# A minibinder for a Knr4/Smi1-like protein

The target was a Knr4/Smi1-like domain-containing protein from Bacteroidota.

Target sequence: MTHIEEILAKYEVPRRTGLANSTIEEVEVKTGISLPKDYTDFLTNYQGFEKLIGEEYVQLWDLEDLVEQNEGYLILENLPATIGIGSNGAGELIALERVNEEEVKVVLTPFVDLSQDYHIPIGDSFTDFLQRLDKGQEWFDEAEG

Starting binder: SLFYGGKMSKVTRKKFEALAEKVQELAKKDGLSDVEDLTIEEIRELASRLIPVGPNMVRDFYNFVKARQ

In silico complex, binder last:
Amino acid sequence: MTHIEEILAKYEVPRRTGLANSTIEEVEVKTGISLPKDYTDFLTNYQGFEKLIGEEYVQLWDLEDLVEQNEGYLILENLPATIGIGSNGAGELIALERVNEEEVKVVLTPFVDLSQDYHIPIGDSFTDFLQRLDKGQEWFDEAEG
Amino acid sequence: SLFYGGKMSKVTRKKFEALAEKVQELAKKDGLSDVEDLTIEEIRELASRLIPVGPNMVRDFYNFVKARQ
Repeated sequence: MTHIEEILAKYEVPRRTGLANSTIEEVEVKTGISLPKDYTDFLTNYQGFEKLIGEEYVQLWDLEDLVEQNEGYLILENLPATIGIGSNGAGELIALERVNEEEVKVVLTPFVDLSQDYHIPIGDSFTDFLQRLDKGQEWFDEAEG
Repeated sequence: SLFYGGKMSKVTRKKFEALAEKVQELAKKDGLSDVEDLTIEEIRELASRLIPVGPNMVRDFYNFVKARQ
């Protein structure tokens, strides 16, 4: 069992039970962003979900929703080399930023003002993003009101 | 909904509140209701004068305005 599968099983993330209406290739063509293997393994084997993982609420969009969500939030138009993958359920985008052909980062940023200036780095990979959360890392130091 | 279960950062809250204040000013100029009473289409139209908005951000902002009472 891969490390990502251990985390997904721990939090009872449901497995995909049928074919999605979208493919990885379609997403990559429409966004112009190649997706890392650990994230595409998630997309093909699991459903999108909303769950508390450690101390943070995580919504990850399903494969078939990715293009629509990115278009509906104008993500591709406003953030270079970035595809949205979910939300914290409270106005923050969770996204993959392609740094180069070999490297992605997971970032968190406000939906209301899409700009690289507000990115919070929350993972060095999709796997690392989940591992940090499972270890109880929080995204904001003094953010709660 | 974006306002289920998560923590909102101070940055995000300030940006939503600032947008609401600007939309309120435009609504007043147009003779419309207070921002909390605007329809989603009125909010889309007014917000679009201020920032680039897609339908998902309009929905999230609408929900923010309705919930902040």

All structures and outcomes described here were predicted by a model, and none was measured in an experiment.

## The binder's helices and the surface around target V112

With L19Y, in helix 1, the binder was predicted to grip the target about as well as before. Leucine had only grazed target V112. The larger tyrosine rested against it to no evident advantage, and the starting design remained the incumbent, the best design so far.

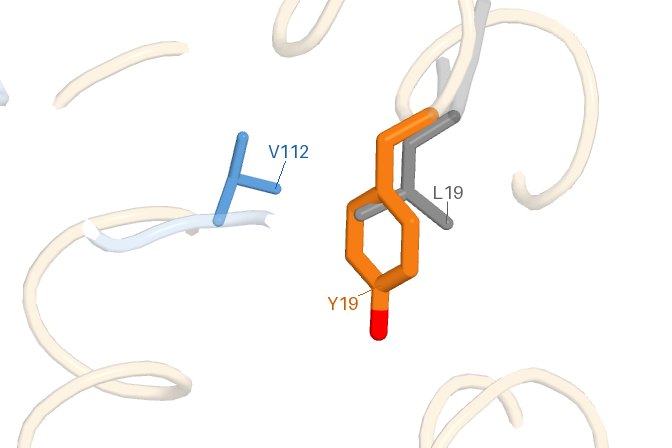
Binder edit L19Y beside target V112, with the old side chain gray, the new one orange and the target blue. In every panel, a dashed line is a polar contact in that particular model; a bond that most other predictions lack is treated as absent in the text.

For the variant combining P52L, in the loop before helix 3, with M57R, in that helix, predicted affinity declined. P52 had only brushed target L74, whereas M57 had nestled against target Y73, F111 and V112. The variant could not be placed reliably. A charge may have suited that hydrophobic patch poorly, but neither edit was tested alone.

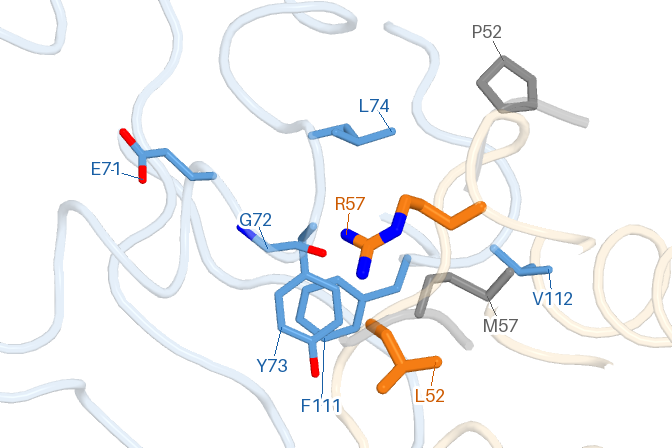
M57R and P52L laid onto the earlier pose, near target Y73, L74, F111 and V112.

The computed binding call for T12E, in helix 1, was a loss. Threonine had fitted against target G91 and P110 and hydrogen-bonded to E92. No dependable pose emerged for the variant, plausibly because glutamate was too long for the site and repelled E92.

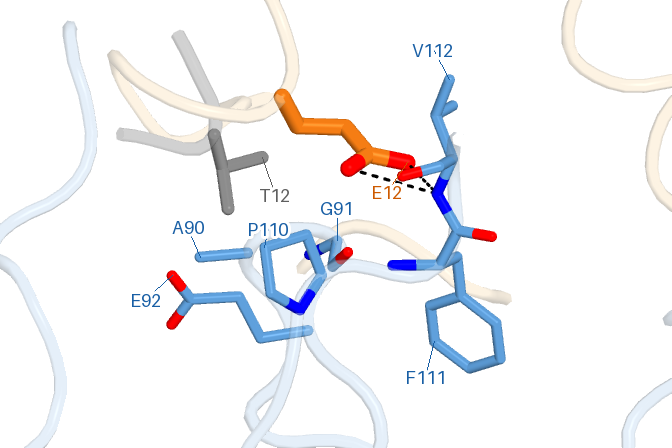
T12E among target G91, E92 and P110.

With D60L, in helix 3, the binder gripped the target better in the model. Aspartate had touched and hydrogen-bonded to target Y73. Leucine gave up the bond but lay against both Y73 and target F111, suggesting that these aromatic rings favored a nonpolar partner. Although binder R59 also lost its hydrogen bond to Y73, D60L entered the incumbent.

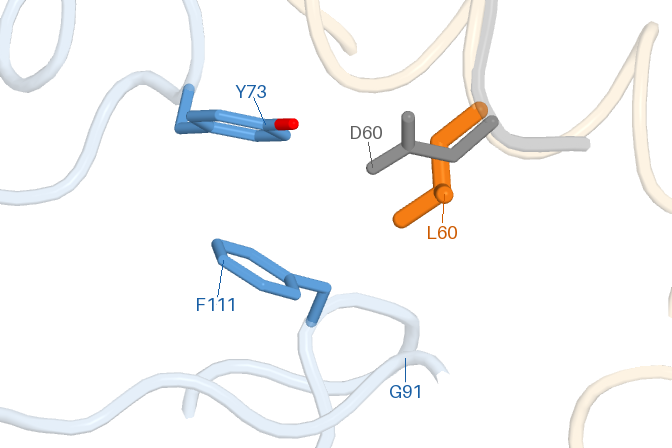
D60L beside target Y73, G91 and F111.

## The binder's loops and the adjoining helices

For the variant with the loop edits G5K and I51R, predicted affinity improved greatly. Both original residues had made only glancing contact. K5 formed a salt bridge with target E50, lay along Y57 and made a backbone hydrogen bond with G89, while binder R51 hydrogen-bonded to the backbone of target V112. Either edit could have supplied the gain, and both were carried forward.

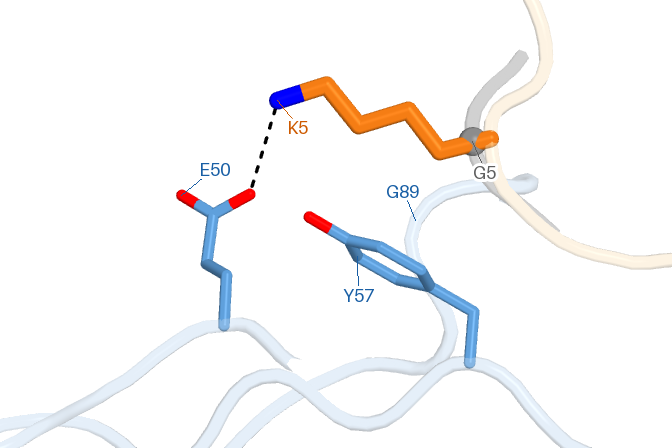
G5K beside target E50, Y57 and G89.

The modelled binding call for N56D with M57F, both in helix 3, was a large loss. N56 had hydrogen-bonded to target Q69 and the G72 backbone while leaning on G72 and Y73; aspartate merely skimmed Y73. Phenylalanine at binder position 57 kept target V112 but lost F111. The missing hydrogen bonds, the rigid ring or both may have been responsible.

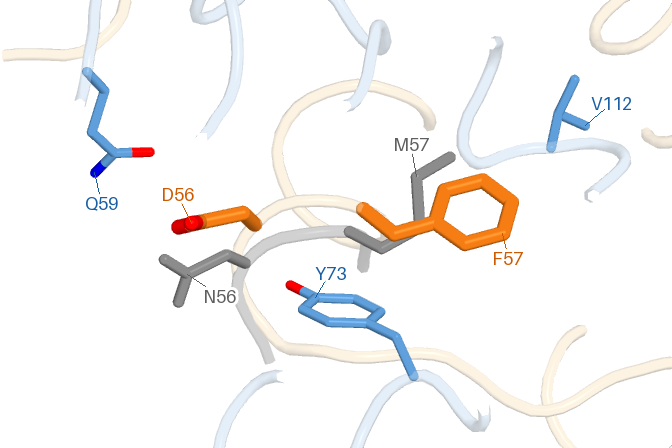
N56D and M57F near target Q59, Y73 and V112, with the old binder laid onto the new pose.

With Y4G, in the N-terminal loop, the predicted grip was about the same. Tyrosine had rested on target A90, while glycine made no lasting contact. Binder F3 took up the contact with A90, perhaps compensating, although K5 lost its salt bridge to target E50. The incumbent kept Y4.

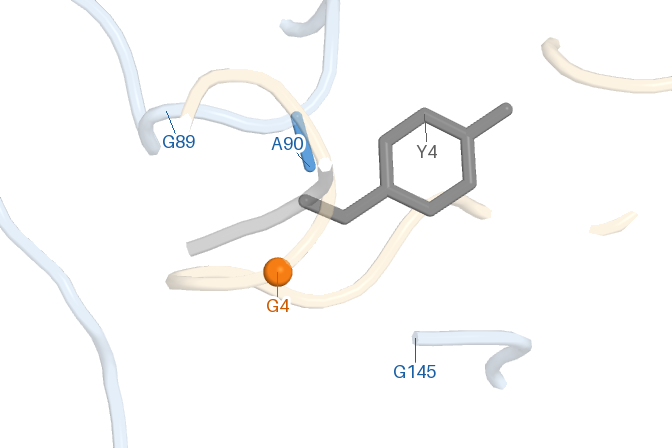
Y4G near target G89, A90 and G145.

For the variant pairing F16H in helix 1 with L60A in helix 3, computed affinity declined steeply. Histidine retained target V112 but lost G91, and alanine no longer reached target Y73 or F111. The binder shifted, and its K5 and K7 lost salt bridges to target E50 and E56. Removing hydrophobic surface from both helices may have unseated it.

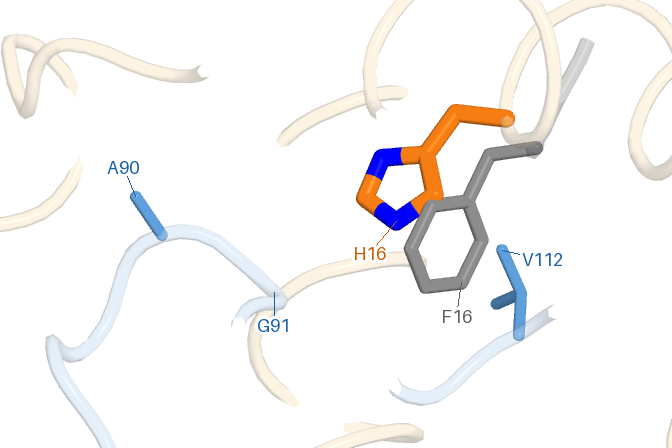
F16H beside target A90, G91 and V112.

The predicted binding call for Y4A and K7A in the N-terminal loop, together with K15E in helix 1, was a large loss. Y4 had touched target A90, K7 had formed salt bridges with target E56 and E138, and K15 had paired with target D113. The model found no convincing placement for the variant. Removing positive charges and adding a negative one probably suited this acidic surface badly, though the edits' effects could not be separated.

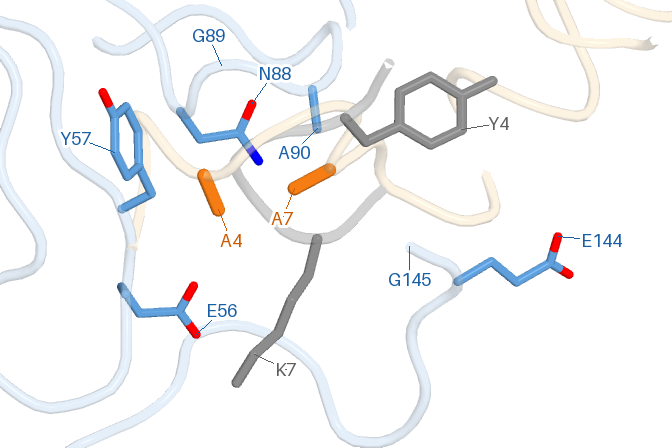
K7A and Y4A laid onto the earlier pose, near target E56, N88 and A90.

With M8I in the N-terminal loop, F16L in helix 1 and P52L before helix 3, the binder was expected to grip far worse. M8 had lain against target A90 and made a backbone hydrogen bond with E144; isoleucine only brushed A90. Binder L16 kept target V112 but lost G91, and L52 gained a backbone bond with target D113. The pose moved, and binder K5 lost its hold. A beta-branched residue may have distorted the N-terminal loop, but M8I was not tested alone.

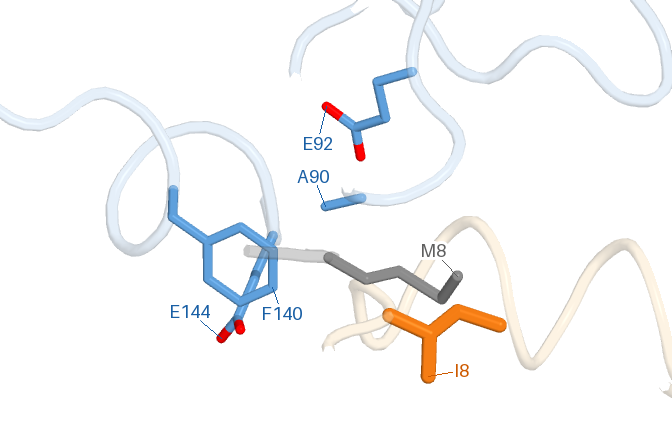
M8I among target A90, E92, F140 and E144.

For the M57A and N63D variant, altered in helix 3, predicted affinity fell sharply. Alanine touched target Y73 instead of F111 and V112, while binder position 63 made no stable contact before or after. Lost hydrophobic packing was a likely cause, although extra negative charge could also have counted against an acidic target.

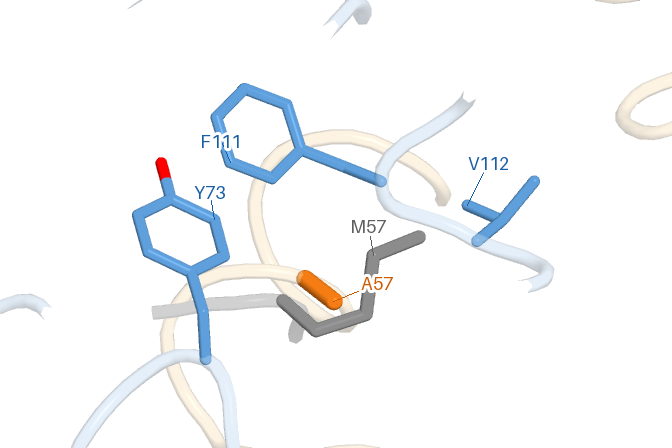
M57A beside target Y73, F111 and V112.

## The target's acidic C-terminal loop

The computed binding call for K7R, in the binder's N-terminal loop, was no change. Arginine preserved the salt bridge with target E56 and the contacts with N88, F140 and A143, but lost the links to E55 and E138. A long, positive side chain of either kind appeared to serve, and the incumbent kept its lysine.

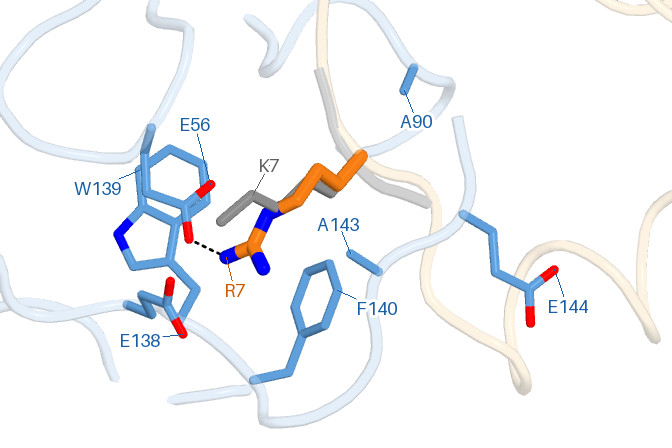
K7R among target E56, E138, F140 and A143.

With K10Y and F16L, both in helix 1, the modelled grip stayed about the same. Tyrosine exchanged a salt bridge with target E142 for contact with E144, and leucine again kept target V112 while losing G91. Neither edit was adopted. Their tolerance suggested that this salt bridge was dispensable, and that F16L alone was unlikely to explain the earlier loss alongside M8I and P52L.

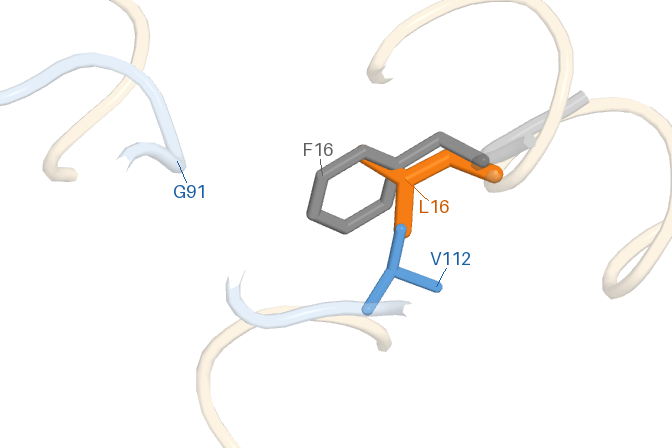
F16L beside target G91 and V112.

## The target loops bearing Y73 and V112

For the G54W variant, in the loop before helix 3, predicted affinity declined markedly. Glycine had scarcely met target G72 and L74, whereas tryptophan pressed against Y73 and L74. Elsewhere some contacts formed, but binder M8 lost its packing with target A90, as did T12 with target E92 and P110. The bulky ring, or the loss of glycine's backbone freedom, may have disturbed the wider fit.

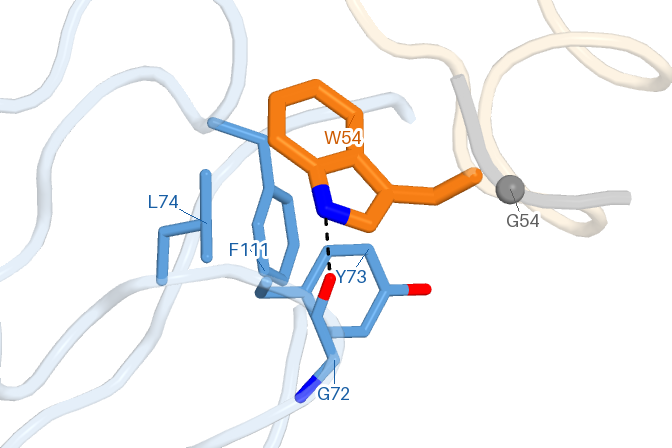
G54W near target G72, Y73 and L74, with the old binder laid onto the new pose.

The modelled binding call for K7L and M8V in the N-terminal loop, with K15M in helix 1, was a large loss. In the incumbent, K7 had paired with target E56 and E138, M8 had held target A90 and E144, and K15 had engaged target V112, D113 and Y118. The variant's pose was too uncertain to interpret. It echoed earlier losses in removing the charge at position 7 and adding a beta branch at position 8, without isolating either.

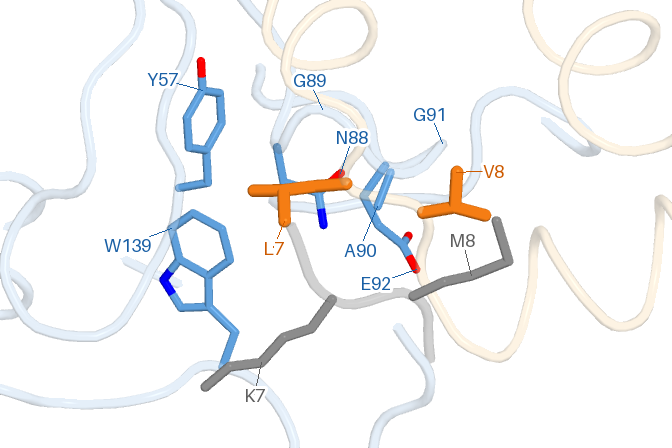
K7L and M8V laid onto the earlier pose, near target Y57, N88 and A90.

With L2N in the N-terminal loop, K15L in helix 1 and M57L in helix 3, the binder was predicted to grip better. N2 reached target G145, where leucine had made no persistent contact. L15 surrendered the salt bridge with target D113 and settled against P110, V112 and Y118, a largely nonpolar surface that plausibly suited it. L57 kept methionine's contacts with target F111 and V112. No single edit could be credited, and all three entered the incumbent.

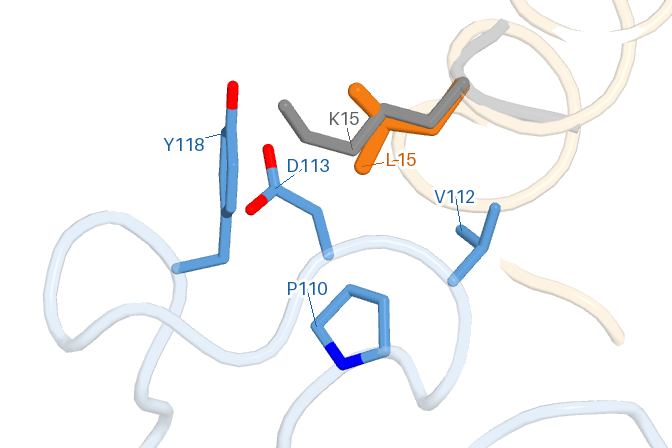
K15L among target P110, V112, D113 and Y118.

## The interface as a whole

The best design carried L2N, G5K, K15L, I51R, M57L and D60L. It was predicted to bind far better than the starting design, and its interface was modelled with confidence.

Final binder: SNFYKGKMSKVTRKLFEALAEKVQELAKKDGLSDVEDLTIEEIRELASRLRPVGPNLVRLFYNFVKARQ

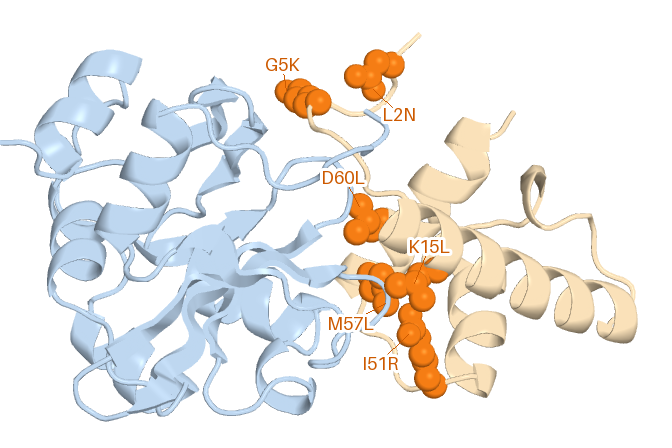
The final complex, with the target pale blue, the binder pale orange and side chains that differ from the start shown as orange spheres.

The predictions favored medium-sized hydrophobic side chains facing target P110, F111 and V112: leucine at binder positions 15 and 60, leucine or methionine at 57, and phenylalanine or leucine at 16. Of these, only the benefit of L60 was shown by a single edit. Around this patch, they favored lysine at binder position 5 and lysine or arginine at 7, facing the target's glutamates, together with M8 and the hydrogen bonds of T12, R51 and N56. Binder positions 4, 10 and 19 tolerated the changes seen in Y4G, K10Y and L19Y.

The predictions disfavored glutamate at binder position 12 and tryptophan in place of G54. Less certainly, because the edits came in combination, they argued against removing the charge at 7, beta branching at 8, aspartate at 56, alanine at 60, and a charged, aromatic or very small side chain at 57.